Interviewer: The target is a glutaredoxin family protein from Caballeronia glathei, with this sequence: MMASAPLKLYGRAWCHLCDDLRAGLEPIAAEFGVGIEWIDIDSDADPALVARYDERVPVLVLDGVELCHYHLDAPRVRAALNARATSS

The starting nanobody, numbered sequentially along its chain, is: QVQLVESGGGLVQPGGSLRLSCAASGFTVSDGDMYWVRQAPGKGPEWLSHMRSKSGSTKYTDSVKGRFTISRDNAKNTLYLQMNSLKPDDTAVYYCVADVMLGTYRRYWGQGTQVTVSS

Modelled complex:
Amino acid sequence: MMASAPLKLYGRAWCHLCDDLRAGLEPIAAEFGVGIEWIDIDSDADPALVARYDERVPVLVLDGVELCHYHLDAPRVRAALNARATSS
Amino acid sequence: QVQLVESGGGLVQPGGSLRLSCAASGFTVSDGDMYWVRQAPGKGPEWLSHMRSKSGSTKYTDSVKGRFTISRDNAKNTLYLQMNSLKPDDTAVYYCVADVMLGTYRRYWGQGTQVTVSS
């Protein structure tokens, strides 16, 4: 059985919107057995992330599709995770 | 045109106190997530304290807990950092930082104010 790809959360350190979205996301991710990959856009690893996300963080992505940004959209996240689970 | 202007830095002896001010314009200070950050020569930035937008809830990094207090005065649109029991290791440029939603959620920095703690 292949592991499901994680939710990707783009954010930055010392960002209360990022902290709030992550806190709300954690119980949903646990319920579905899906990991959360935290991506710090200010990391030197990929400078293009700042150009893309600087004024949009936090941004939540699943399988290349943006589900929400700034604030958690729990119904949309659950719908996306359910749709992926039933299609496999 | 968001602006943050720090003031109140200077030279102080160990054990002394200073109060930094950050005058905000272009937004209401209670609508911003407000931070104090310092940078000592040759070191990376150290994030010291956060005051949450609206509620005003605060948090502090361990190195300053119990010595530094973040506060704001909404009538003056100003953020403060009360610094007590200052040590030579507190010597740095201190920056006011704001995350503000004005169409987009953007991070703004002040110019910084120098604090020097030495005998």

Designer: Every structure and effect here is computed by modelling the complex, not measured.

Interviewer: Is the nanobody mutant S53->L predicted to improve on the starting design?

Designer: No, they are roughly equal. S53, in CDR2, only grazes the target's H16, and leucine finds no lasting contact. The larger side chain appears to add nothing, so serine stays.

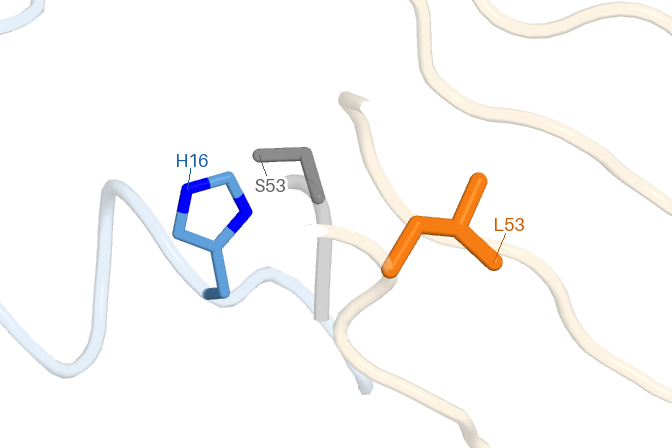
S53->L near the target's H16, with the old side chain gray, the new one orange and target residues blue. Only one of the repeated predictions is pictured each time, with dashes for its possible hydrogen bonds; some don't hold up in repeat predictions, and the text doesn't count them.

Interviewer: Does D99->P leave predicted binding better or worse?

Designer: Worse. D99, in CDR3, hardly reaches the target's W14, yet with proline the model cannot place the nanobody reliably. Proline restricts the backbone and may disturb the loop's shape.

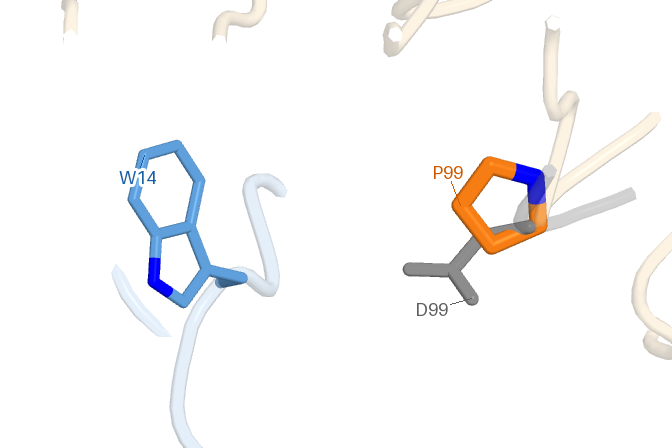
D99->P beside the target's W14.

Interviewer: Predict what R107->Q does to target engagement.

Designer: It probably weakens it. R107, in CDR3, hydrogen bonds to the backbone of the target's W14, despite lying near the target's similarly charged R12. Glutamine removes that repulsion, but the pose becomes uncertain. The hydrogen bond may be worth more than the repulsion costs.

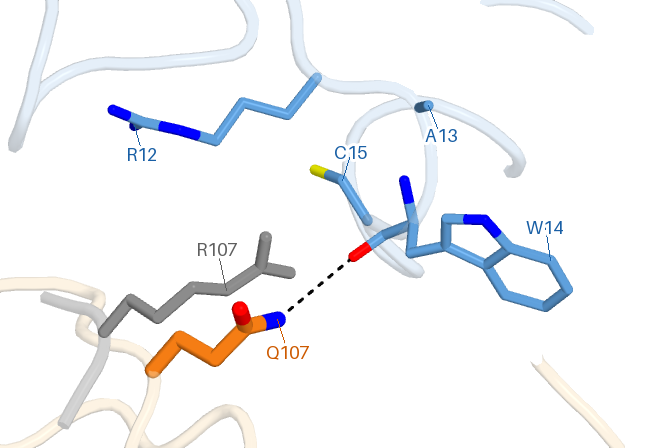
R107->Q with the target's R12, A13, W14 and C15.

Interviewer: Does Y35->M compromise binding in the model?

Designer: No, it strengthens it greatly. Y35, in CDR1, lies against the target's W14 and hydrogen bonds to its backbone. Methionine gives up the bond but keeps the packing, while the nanobody's framework W47 gains contact with the target's A13, and its R107 with the target's R12. A slimmer, flexible side chain plausibly lets that target loop settle closer. This becomes the working design.

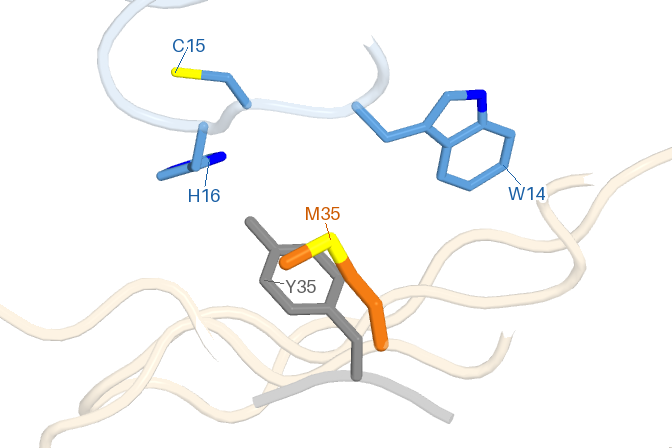
Y35->M with the target's W14, C15 and H16.

Interviewer: Is R107->M expected to improve or spoil binding?

Designer: To spoil it badly. In the working design, R107 rests against the target's R12 and hydrogen bonds to the backbone of its A13 and W14. Methionine is long, but its side chain cannot donate those bonds, which may be why no dependable pose emerges.

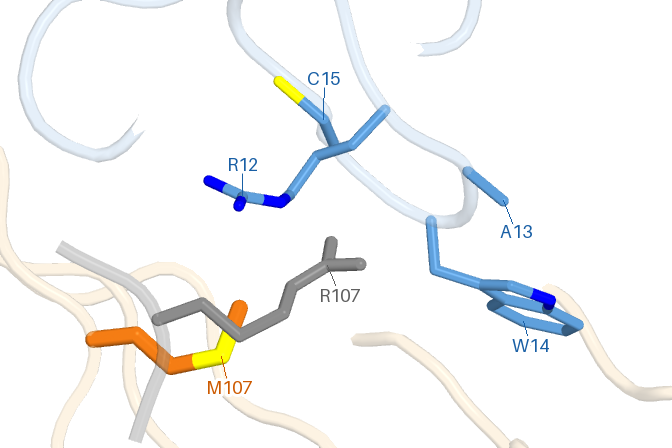
R107->M with the target's R12, A13, W14 and C15.

Interviewer: Is R52->K together with T104->Q a predicted improvement?

Designer: No, a step backward. In CDR2, lysine preserves arginine's packing on the target's H16 and salt bridge to its D20. In CDR3, glutamine still touches the target's E55 but loses threonine's hydrogen bond to it. That loss is a possible cause, though the paired mutations cannot be separated.

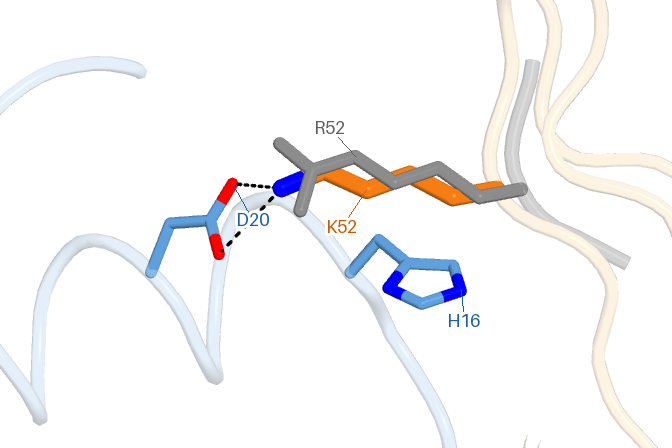
R52->K with the target's H16 and D20.

Interviewer: Does R52->S alone make modelled binding better or worse?

Designer: Better. Serine keeps the contact with the target's H16 and drops the salt bridge to its D20, while the nanobody's K59 forms one with the target's D19. Position 52 seems not to need a long, positive side chain. The working design now carries M35 and S52.

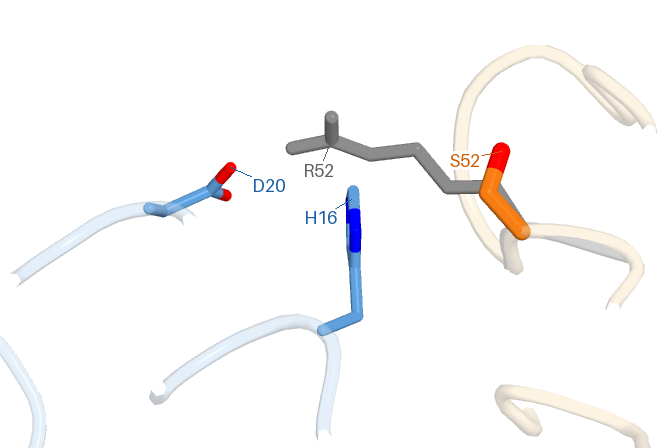
R52->S with the target's H16 and D20.

Interviewer: What do you predict for Y105->L with R107->K?

Designer: Probably far weaker engagement, with no trustworthy pose. Y105, in CDR3, packs against the target's L17 and Y70, and its backbone hydrogen bonds to that Y70. Leucine lacks the flat ring, and lysine lacks arginine's broad array of hydrogen bond donors. Either could be responsible.

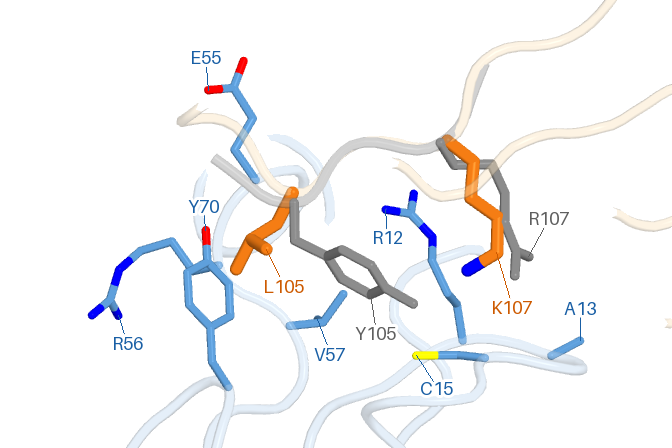
Y105->L and R107->K laid onto the earlier design's pose, with target residues including R12, A13, V57 and Y70.

Interviewer: Do D33->K and M101->L together compromise predicted binding?

Designer: Yes, severely. D33, in CDR1, sits against the target's H16, and M101, in CDR3, against its Y70. One mutation reverses a charge and the other puts a branched side chain in place of a flexible one. The model settles on no clear arrangement, so I cannot say which matters more.

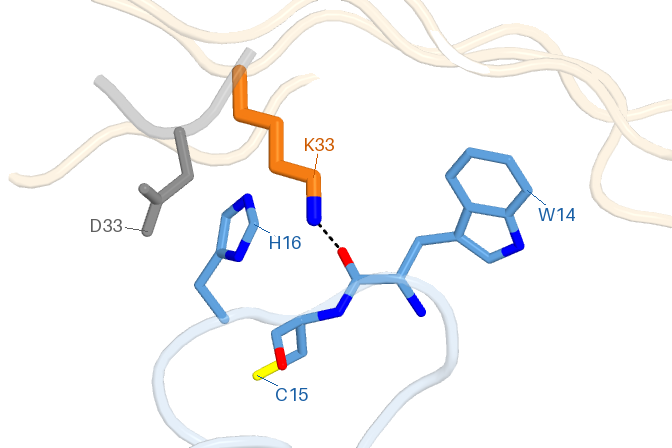
D33->K with the target's W14, C15 and H16.

Interviewer: Does R107->H tend to improve or spoil the modelled binding?

Designer: It spoils it heavily, leaving the nanobody's placement in doubt. Histidine can donate hydrogen bonds, but it is probably too short to reach the backbone of the target's A13 and W14 as arginine does.

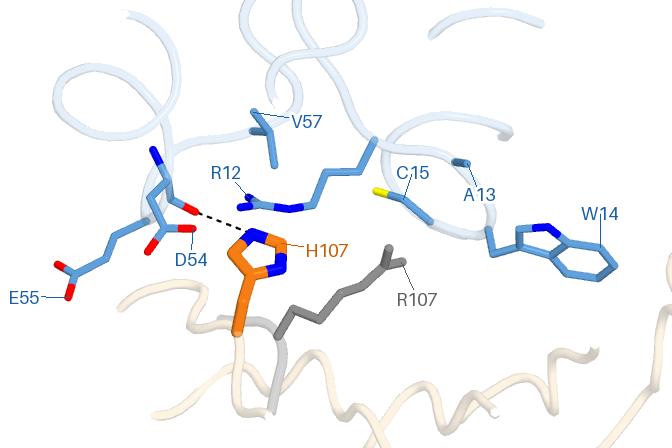
R107->H with target residues including R12, A13, W14 and E55.

Interviewer: Is K59->A with T104->K predicted to beat the working design?

Designer: No, it is a large step backward. K59, in CDR2, packs on the target's W14 and pairs with its D19. Alanine loses the pairing and scarcely reaches W14, and the nanobody's T61 loses contact with that tryptophan too. K104 trades threonine's hydrogen bond for a salt bridge with the target's E55. Uncovering W14 may be the larger cost, but neither mutation is isolated.

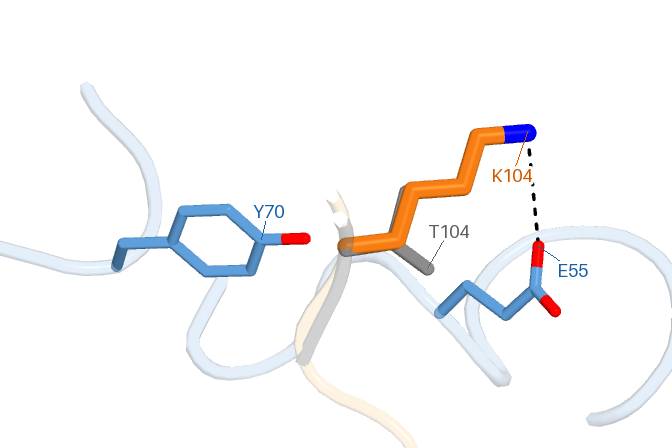
T104->K with the target's E55 and Y70.

Interviewer: Is binding predicted to be better or worse with K59->R?

Designer: Neither; it looks about equal. Arginine keeps both the packing on the target's W14 and the salt bridge to its D19. Either long, positive side chain seems to serve, and lysine stays.

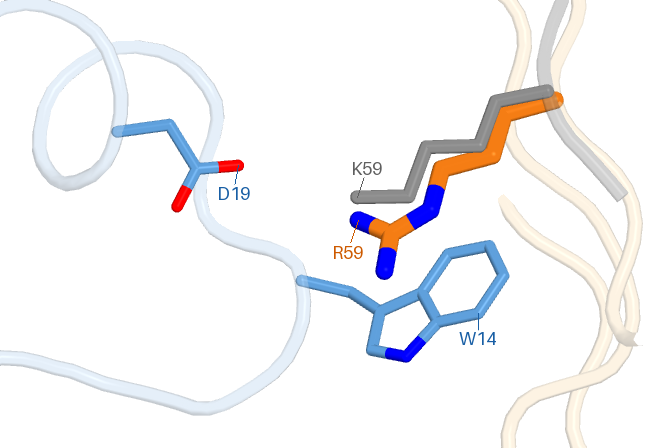
K59->R with the target's W14 and D19.

Interviewer: Predict the consequence of T104->P plus R107->S.

Designer: Probably much weaker engagement, and the model offers no convincing complex. Proline has no hydroxyl to bond with the target's E55, and serine falls far short of arginine's reach toward the target's A13 and W14. The single mutations at 107 suggest losing arginine could be enough.

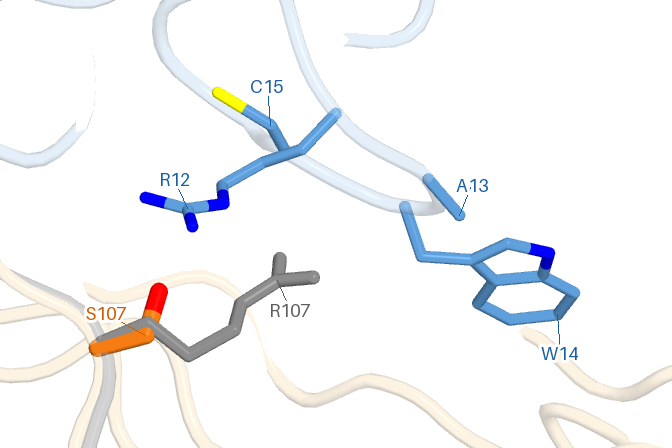
R107->S laid onto the earlier design's pose, with the target's R12, A13, W14 and C15.

Interviewer: Does the reversion M35->Y compromise computed binding?

Designer: Yes, by a wide margin. Tyrosine hydrogen bonds to the backbone of the target's W14 and H16, but the nanobody's W47, T104 and R107 lose their packing on the target's A13, E55 and R12, respectively. The bulky ring seems to win local bonds at the expense of the surrounding fit.

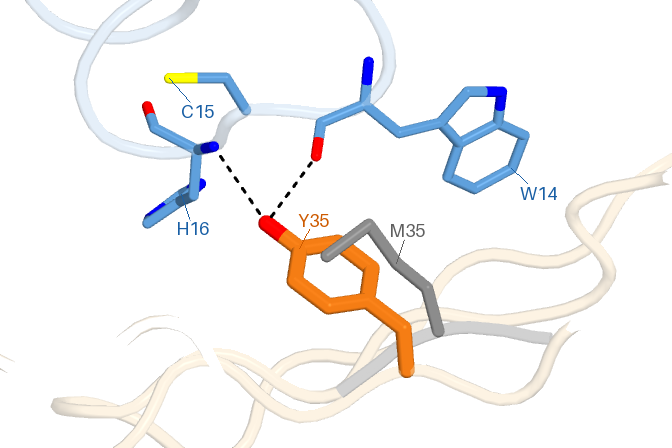
M35->Y with the target's W14, C15 and H16.

Interviewer: Should we expect K59->S with R107->K to improve or spoil binding?

Designer: To spoil it greatly, with no reliable pose predicted. Serine is probably too small to cover the target's W14 as K59 does. Lysine at 107 retains the positive charge but may not reproduce arginine's bonds to the target backbone. The two effects cannot be told apart.

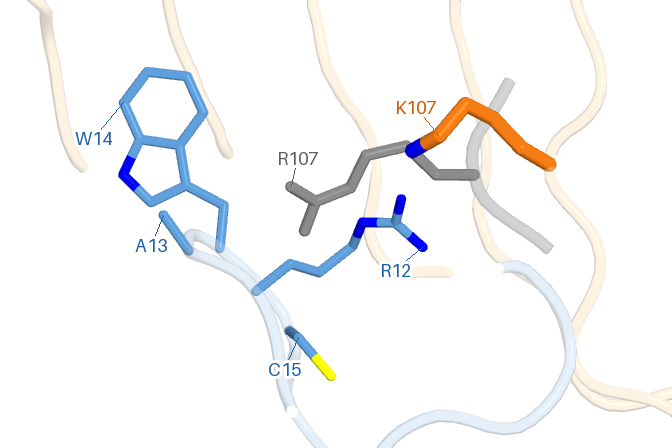
R107->K with the target's R12, A13, W14 and C15.

Interviewer: Is S52->L with Y105->H a predicted improvement?

Designer: Yes, it is. Leucine packs on the target's H16, as serine does. Histidine keeps tyrosine's contacts with the target's L17 and Y70, including the backbone hydrogen bond, and adds a bond to the backbone of the target's V57. Meanwhile, the nanobody's D33 and H50 come away from the target's H16, and K59 loses its salt bridge. The new bond or leucine's larger nonpolar surface may explain the gain. Both mutations join M35 in the working design.

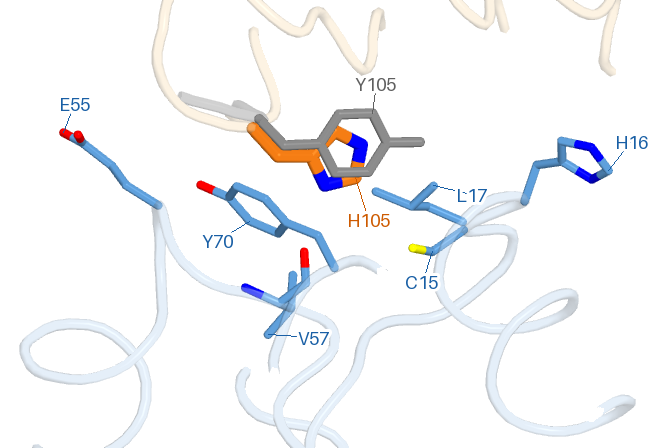
Y105->H with target residues including L17, V57 and Y70.

Interviewer: Does D99->Y leave modelled binding better or worse?

Designer: Worse. Aspartate only brushes the target's W14 and C15, whereas tyrosine packs on its R12 and C15 and hydrogen bonds to R12. But the nanobody's M35 loses contact with the target's W14, and W47 and R107 lose their hold on the target's A13. The ring appears to displace more useful interactions.

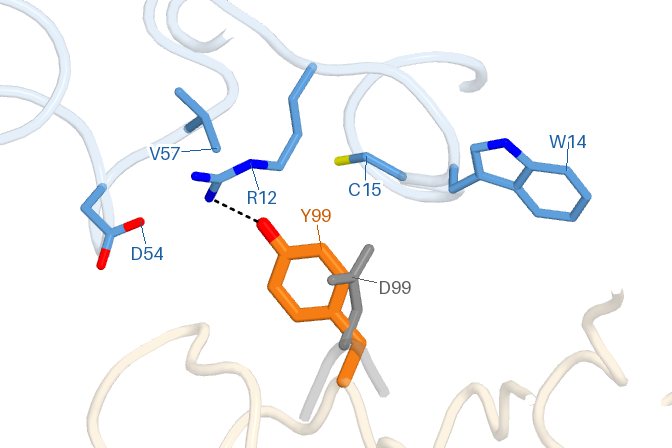
D99->Y with target residues including R12, W14 and C15.

Interviewer: What is the predicted effect of T104->P with H105->Y?

Designer: Probably weaker engagement. Both new residues preserve the packing, but proline loses the hydrogen bond to the target's E55, and tyrosine loses the one to the backbone of its V57. Either loss could account for the decline.

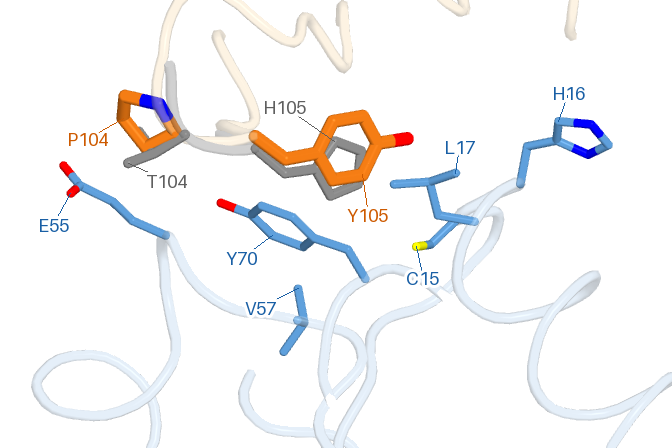
H105->Y and T104->P with target residues including L17, E55, V57 and Y70.

Interviewer: Do M35->Y and H105->Y together compromise predicted binding?

Designer: Yes, substantially. Y35 regains its bond to the backbone of the target's W14, but W47 and R107 again lose their packing on the target's A13 and R12. Y105 lacks the bond to the target's V57. Since M35->Y is very costly by itself, this says little about histidine's own worth.

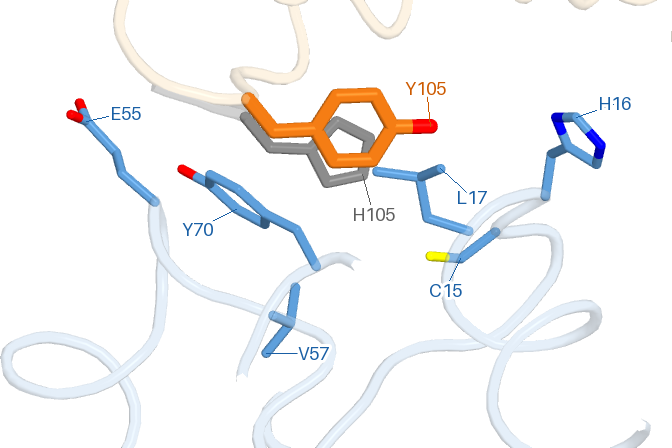
H105->Y with target residues including L17, V57 and Y70.

Interviewer: Which design comes out best overall?

Designer: The one carrying Y35->M, R52->L and Y105->H. It is predicted to bind far better than the start, and its interface is modelled with confidence. Its sequence is: QVQLVESGGGLVQPGGSLRLSCAASGFTVSDGDMMWVRQAPGKGPEWLSHMLSKSGSTKYTDSVKGRFTISRDNAKNTLYLQMNSLKPDDTAVYYCVADVMLGTHRRYWGQGTQVTVSS

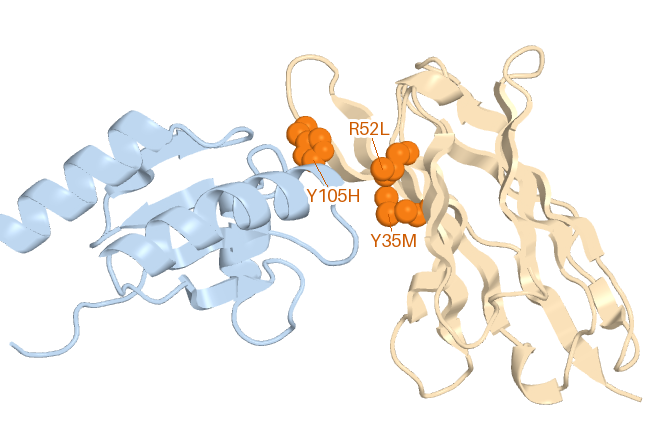
The whole final complex, with the target pale blue, the nanobody pale orange and side chains that differ from the start as orange spheres.

Interviewer: What does this target want from a binder?

Designer: The predictions favor a close fit around the target's loop from R12 to W14. The nanobody's M35, W47, H50 and K59 surround that tryptophan. Position 35 does much better with flexible methionine than with tyrosine, and 59 accepts lysine or arginine. Arginine is favored at 107, where it bonds to the target loop's backbone; every mutant replacing it fares worse.

Against the target's H16, the better designs have an uncharged residue at 52, serine or leucine. In CDR3, the predictions favor keeping M101 against the target's Y70, and a ring at 105 against its L17 and Y70, with histidine also bonding to the target's V57. T104 and R106 meet the target's E55 with a hydrogen bond and a salt bridge. The support for 101, 104 and 105 comes from paired mutations, and R106 is never varied.

The predictions argue against proline or tyrosine at 99, and against adding a hydrogen bond or salt bridge at the cost of the packing around the target's A13 and W14.